Scientist: A proline in a loop of the target, a PqqD family protein, meets both helices of our 79-residue minibinder.

The target is: MSKLSFFEKIKDLYYIRRTMPEVITRRERIEGEEWFVVFDEPQQKLYKFKGNAGLIWQRLDGKSSVEMIVEDLCLHGLGDRETLIKDVSRFIARAGKKGLIKAAVKKFRKEDVPDYEDLVRRPTLP

The starting binder is: DIEMIERIIRRYKRMLARARRMLRRLRRRAFPNIDGDDEDDGEGSSSIQQILIRAKLQQIRYLERMIRMLQRRLRRLRQ

A model of the two together, with the target as the first chain:
């Protein structure tokens, strides 16, 4: 299935990151670069996302459809639409295969959305 | 409802015990092996160790809070 054809199937879906206690997301500075570090506790696997991958991960919060994420990245000048469709679709396919995200046909309810700011802002312990 | 809450508490207690054991291992000088599974191994082992310590502390605090909340709810349902 082509990446464009796959996009047409998922563009109206909403994705949300899996959260505590099974999947832990932290924003960390690694060798001068900002990363999202994602630890899957049951599988004992660590993932790192930076750049556009990090921005996509950040936006998988259940509040934006796949198409909305592409448009948001376009509006921020992070690539042309065609390239961003491919990048976002590839990221979602990979994250889904790894079991890091879940999907619904409609926006996730407010109580189902993790407080991303708490997860990201609070890595300041010494 | 009571049985479901009891199952969740047991699961969280098991996760908490595992997280505490992992935290103790991470704080010793011995570095535990963690599978990095995106084709490239992680670099900077002490940097990764500190990140994992912070993640385990965050997980432990979450589990402790959730277990207390669930235990309170269970007591109310049993009245």
């Amino acid at each position: 299935m082509s990446k464009l054809s796959f996009f047409e199937k998922i563009k109206d879906l909403y994705y949300i990151r899996r959260t505590m206690p099974e999947v832990i997301t932290r924003r960390e500075r690694i060798e001068g670069e900002e990363w999202f570090v994602v630890f899957d506790e049951p599988q004992q696997k660590l993932y790192k996302f930076k750049g556009n991958a990090g921005l996509i991960w950040q936006r998988l919060d259940g509040k934006s459809s796949v198409e909305m994420i592409v448009e948001d990245l376009c509006l921020h000048g992070l690539g042309d639409r065609e390239t961003l469709i491919k990048d976002v679709s590839r990221f979602i396919a990979r994250a889904g295969k790894k079991g890091l995200i879940k999907a619904a046909v409609k926006k996730f309810r407010k109580e189902d959305v993790p407080d991303y700011e708490d997860l990201v802002r609070r890595p300041t312990l010494p | 409802d009571i049985e479901m809450i009891e199952r969740i508490i047991r699961r969280y207690k098991r996760m908490l015990a595992r997280a505490r054991r992992m935290l103790r291992r991470l704080r010793r000088r011995a570095f535990p092996n963690i599978d990095g599974d995106d084709e490239d191994d992680g670099e900077g082992s002490s940097s990764i160790q500190q990140i994992l310590i912070r993640a385990k502390l965050q997980q432990i605090r979450y589990l402790e809070r959730m277990i207390r909340m669930l235990q309170r709810r269970l007591r109310r349902l049993r009245q």

Colleague: That is the target's P21, near a strand surface bearing I24, V37 and F39. All structures and binding outcomes here are computed predictions, not measurements.

Scientist: With the starting binder as the reference, how does M15D+S47W fare?

Colleague: It comes out far behind in the prediction. In helix 1, M15 rests against the target's P21 and E22, whereas aspartate finds no steady partner, and the binder's R11 loses its salt bridge to E22. W47 reaches the target's I30 and K48, so the mutant trades contacts, and neither mutation can be blamed alone.

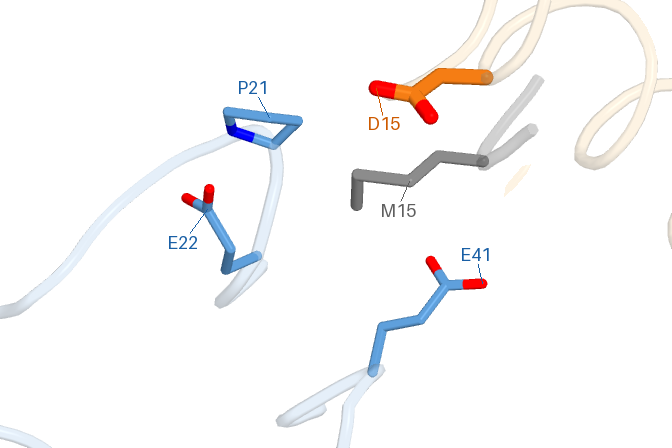
M15D near target P21, E22 and E41, with the old side chain gray, the new one orange and target residues blue. Here and below, any dashes link polar atoms that lie close in one sampled model; only those that persist from model to model count as bonds in the text.

Scientist: What about M22N+I51Y?

Colleague: That is predicted to be harmful. I51, in helix 2, sits against the target's E28, I30 and V37. Tyrosine loses V37, perhaps because a broad ring fits less well. Binder position 22 only grazes the target either way.

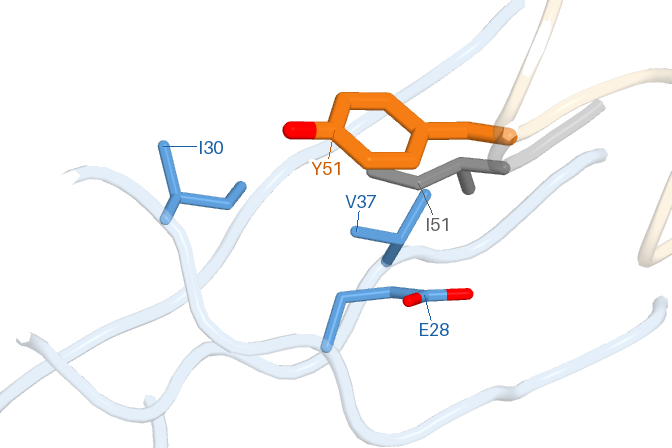
I51Y beside target E28, I30 and V37.

Scientist: And E43R+R54L?

Colleague: It falls behind the reference. In helix 2, leucine keeps R54's contact with the target's R26 but gives up the salt bridge to E28. The mutant also removes two like-charge pairings, binder R54 with target R26 and binder E43 with target E31, apparently without enough benefit.

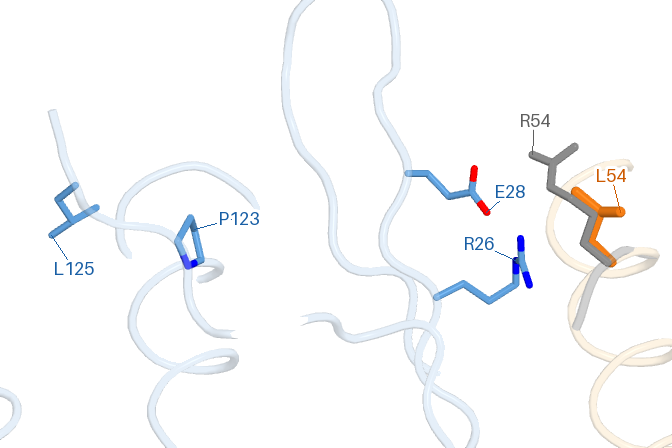
R54L with target R26, E28, P123 and L125.

Scientist: What does R11M+I48V do?

Colleague: It is predicted to be harmless, though the pose shifts. Methionine drops R11's salt bridge to the target's E22, suggesting that bridge is dispensable. Valine, like isoleucine, just brushes the target's L46.

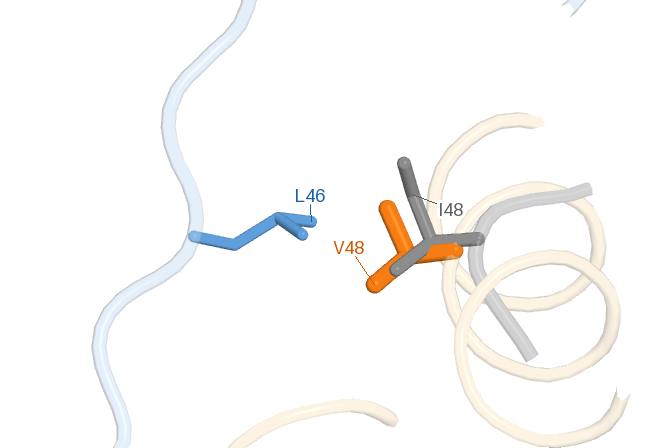
I48V next to target L46.

Scientist: How about R54M+L63M?

Colleague: The prediction puts it far behind. The methionines still touch the target's R26 and P21 respectively, but the bridge to E28 goes, as does the contact between binder M15 and target E22. These losses may contribute, without clearly explaining so large a drop.

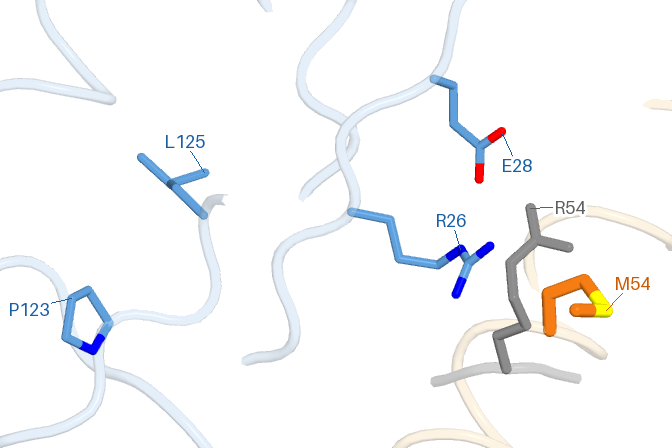
R54M with target R26, E28, P123 and L125.

Scientist: And I51W by itself?

Colleague: It is predicted to be harmful. Tryptophan keeps the target's E28 and V37, adds R26, F39 and L46, and hydrogen bonds to E28, but loses I30. Isoleucine's fit may matter more than a wider reach.

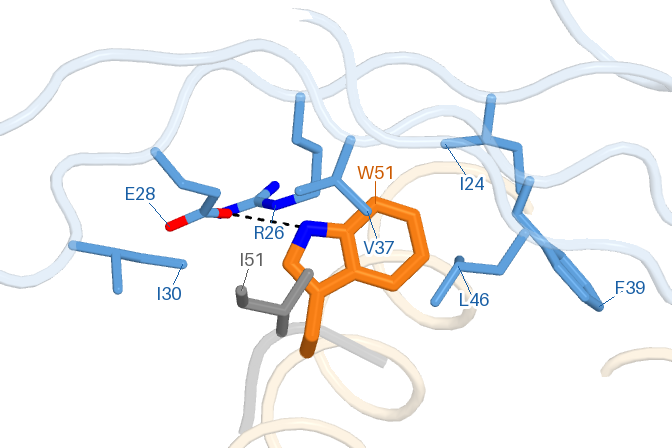
I51W among target I24, R26, E28, I30, V37, F39 and L46.

Scientist: What happens with R61K+Y62D?

Colleague: It comes out far behind, and the binder cannot be placed reliably. In helix 2, Y62 covers the target's M20 and P21, while R61 has no steady partner. A short, charged aspartate against that nonpolar patch is the likelier culprit.

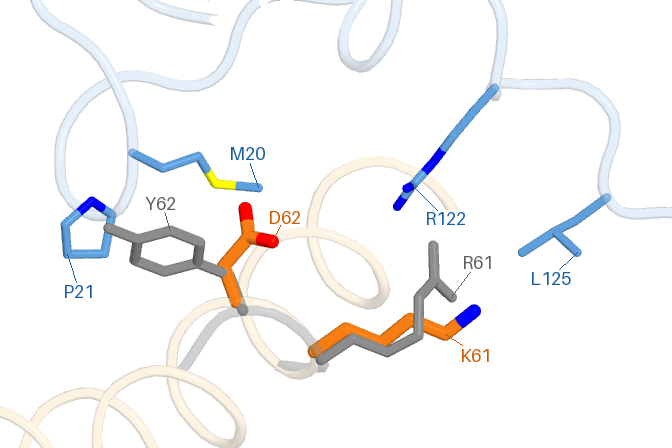
R61K+Y62D laid onto the reference pose, with target M20, P21, R122 and L125.

Scientist: And D40Q+A55V?

Colleague: This mutant comes out ahead in the prediction and becomes the reference. A55, in helix 2, hardly reaches the target's I24 and R26; valine nestles against both and F39. Binder L52 and Q58 also gain packing against target L46 and R26, respectively. Valine plausibly fills a hydrophobic gap, while loop position 40 has no lasting contact before or after, but neither mutation is tested alone.

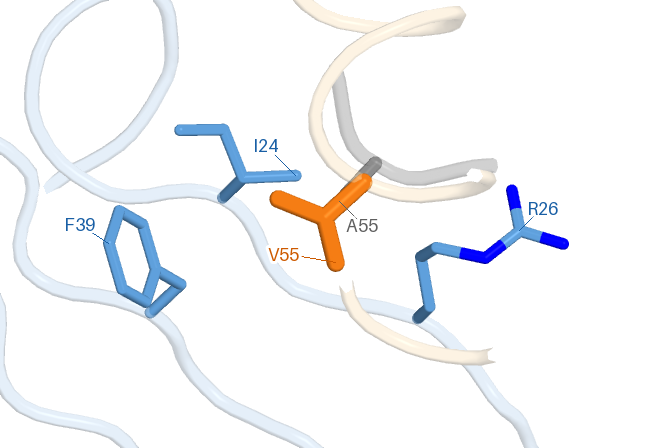
A55V with target I24, R26 and F39.

Scientist: From there, what does E43F+I51E do?

Colleague: It is predicted to be very harmful. Glutamate keeps only the target's V37, losing I30 and E28, whose charge may repel it. The pose shifts, and the binder's loop meets another surface: the previously unengaged position 43 lies against target residues including Y47, F49 and F91, and loop acids pair with the target's R94 and K98. Those additions do not rescue the mutant.

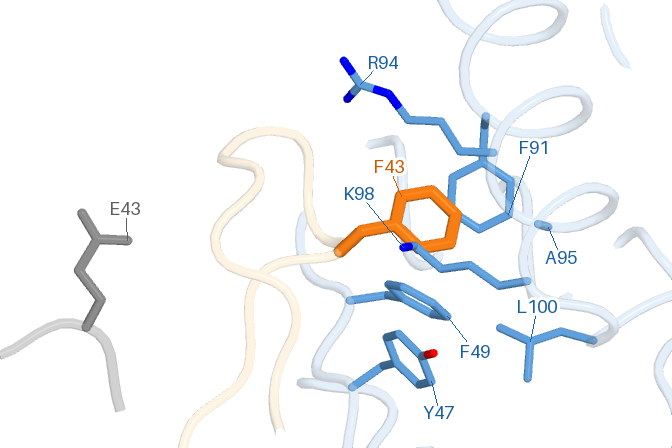
E43F, with the old binder laid onto the new pose, near target Y47, F49, F91, R94, A95, K98 and L100.

Scientist: How about L52M?

Colleague: It comes out about level. Both side chains lean from helix 2 onto the target's F39 and L46, so one hydrophobic residue seems to substitute for the other, although binder I48 loses touch with L46. The reference keeps leucine.

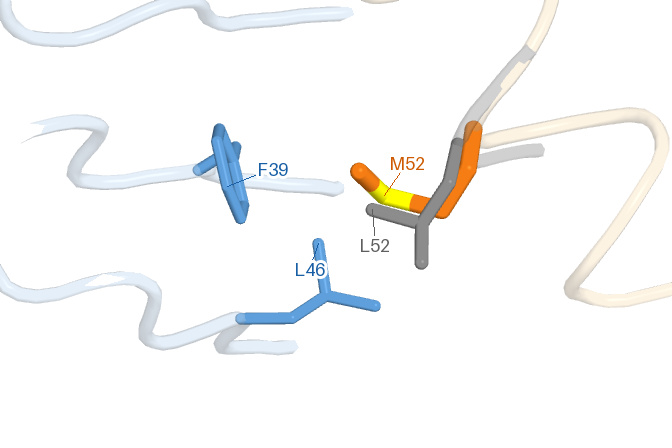
L52M beside target F39 and L46.

Scientist: And Y62I?

Colleague: It ends up behind in the prediction. Isoleucine still meets the target's M20 and P21, and binder M66 now reaches P21, while binder I48 loses target L46. A flat aromatic ring probably covers the proline better than a branched chain.

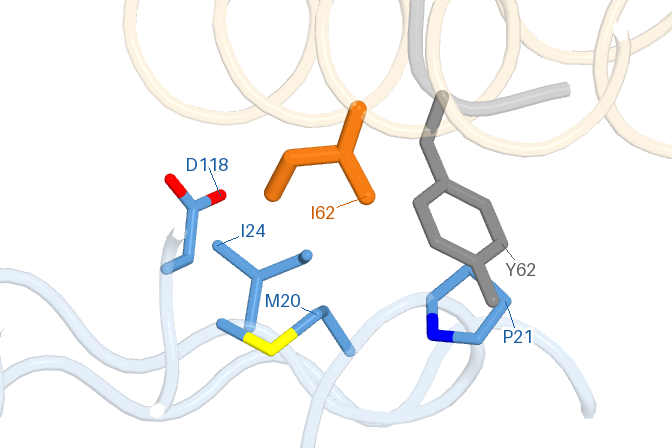
Y62I with target M20, P21, I24 and D118.

Scientist: What about E43K+I51F?

Colleague: That pair is predicted to be very harmful. Like tyrosine, phenylalanine retains the target's E28 and I30 but misses V37, and binder I48 slips off target L46. Position 43 holds no steady contact either way, so suspicion falls on the ring.

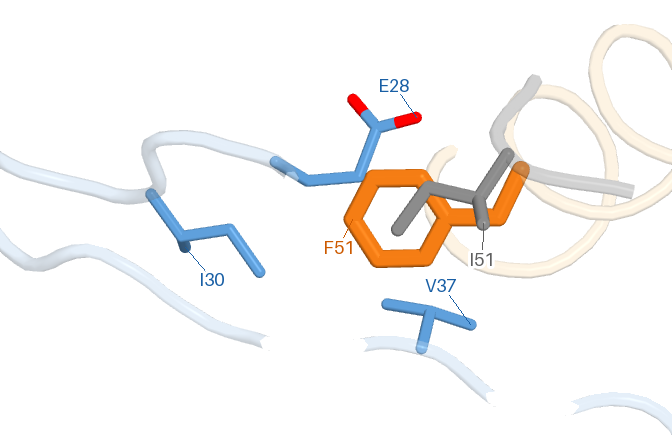
I51F beside target E28, I30 and V37.

Scientist: How does R54H+Y62D fare?

Colleague: It lands far behind, with no trustworthy pose from which to read new contacts. It removes both the arginine that pairs with the target's E28 and the ring covering M20 and P21, and either loss could contribute.

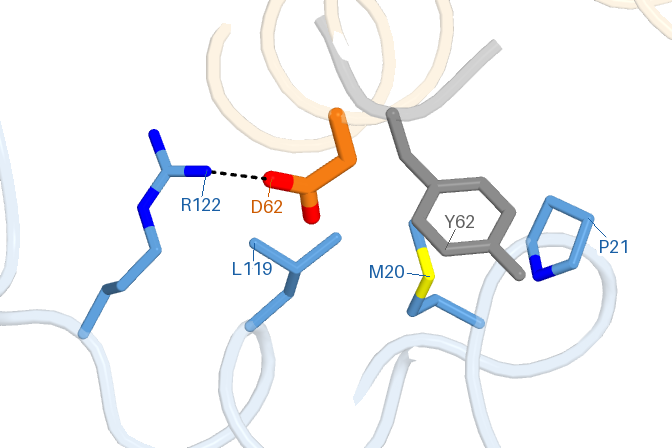
Y62D with target M20, P21, L119 and R122.

Scientist: And E43H alone?

Colleague: It is predicted to be harmless, and the reference stands. Glutamate has no steady partner, and histidine only skims the target's E31 and K48, so this loop position seems to contribute little.

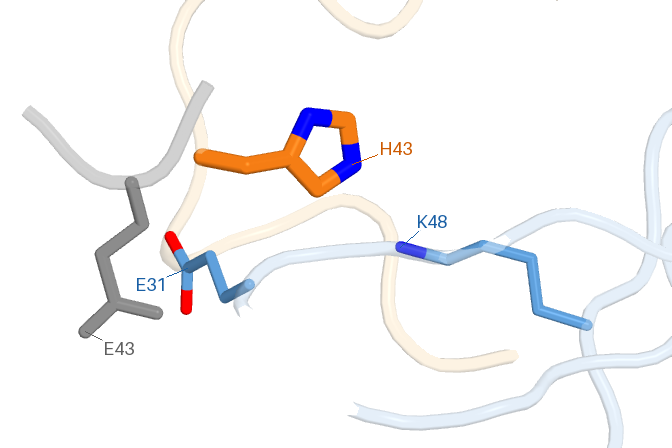
E43H, with the old binder laid onto the new pose, near target E31 and K48.

Scientist: What does K56Y do?

Colleague: It is predicted to be helpful and joins the reference. In helix 2, lysine touches the target's F39 and forms a salt bridge with E41. Tyrosine lies against both and hydrogen bonds to E41 and Q44. As the pose shifts, binder R18 adds packing against E41, while binder L52 leaves target L46. A ring tipped with a hydroxyl seems to suit this boundary between nonpolar and polar surface.

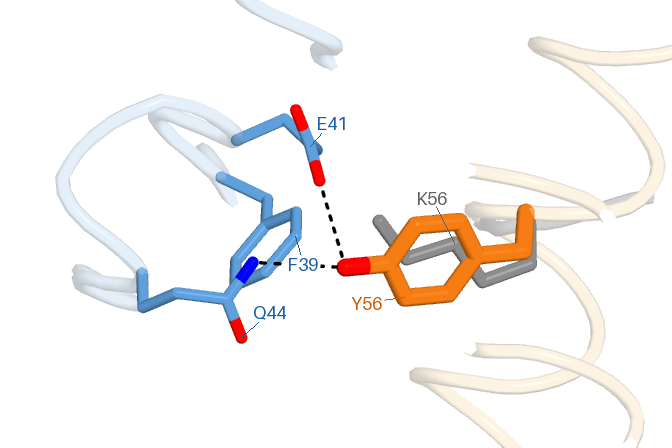
K56Y with target F39, E41 and Q44.

Scientist: And D41A?

Colleague: The prediction is essentially unchanged, so aspartate stays. This position in the binder's loop makes no lasting target contact with either side chain.

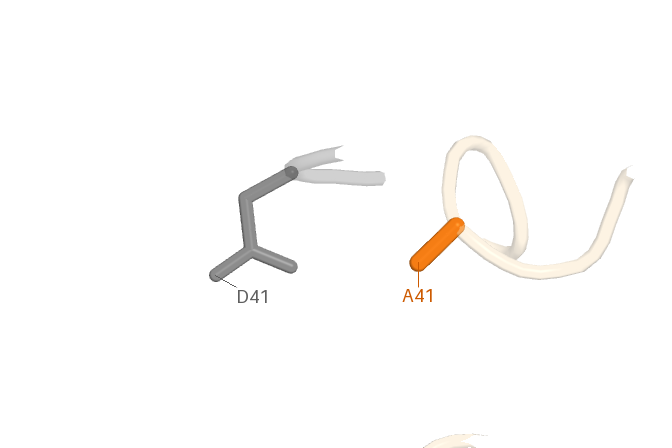
D41A, with the old binder laid onto the new pose and no target residue close enough to draw.

Scientist: Which design is best overall?

Colleague: The one carrying D40Q+A55V+K56Y, which comes out far ahead of the start, with a confidently predicted interface: DIEMIERIIRRYKRMLARARRMLRRLRRRAFPNIDGDDEQDGEGSSSIQQILIRVYLQQIRYLERMIRMLQRRLRRLRQ

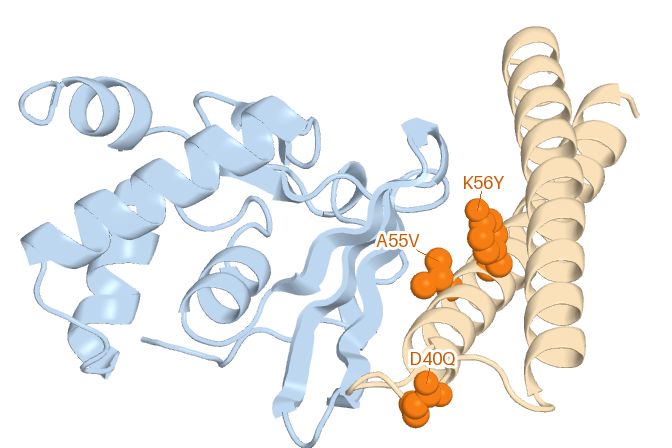
The final complex, with the target pale blue, the binder pale orange and the side chains of D40Q+A55V+K56Y as orange spheres.

Scientist: So what does this target want from a binder?

Colleague: The predictions favor an interface carried mainly by helix 2, with modest aliphatic side chains against the target's strands: isoleucine at 51 over I30 and V37, leucine or methionine at 52 by F39, and valine at 55 among I24, R26 and F39. They favor tyrosine at 56, bonding to the target's E41 and Q44, and at 62, covering its M20 and P21. Arginine at 54, paired with target E28, looks worth keeping, though it is only replaced alongside other mutations. Binder Q58 and Q59 supply hydrogen bonds, and Y12, M15 and L63 surround the proline, but their individual importance is untested.

The predictions argue against aromatic or acidic residues at binder position 51 and against aspartate facing the proline. Changing loop positions 41 or 43 alone does little, and extra contacts are a poor guide when they come at the cost of an existing fit.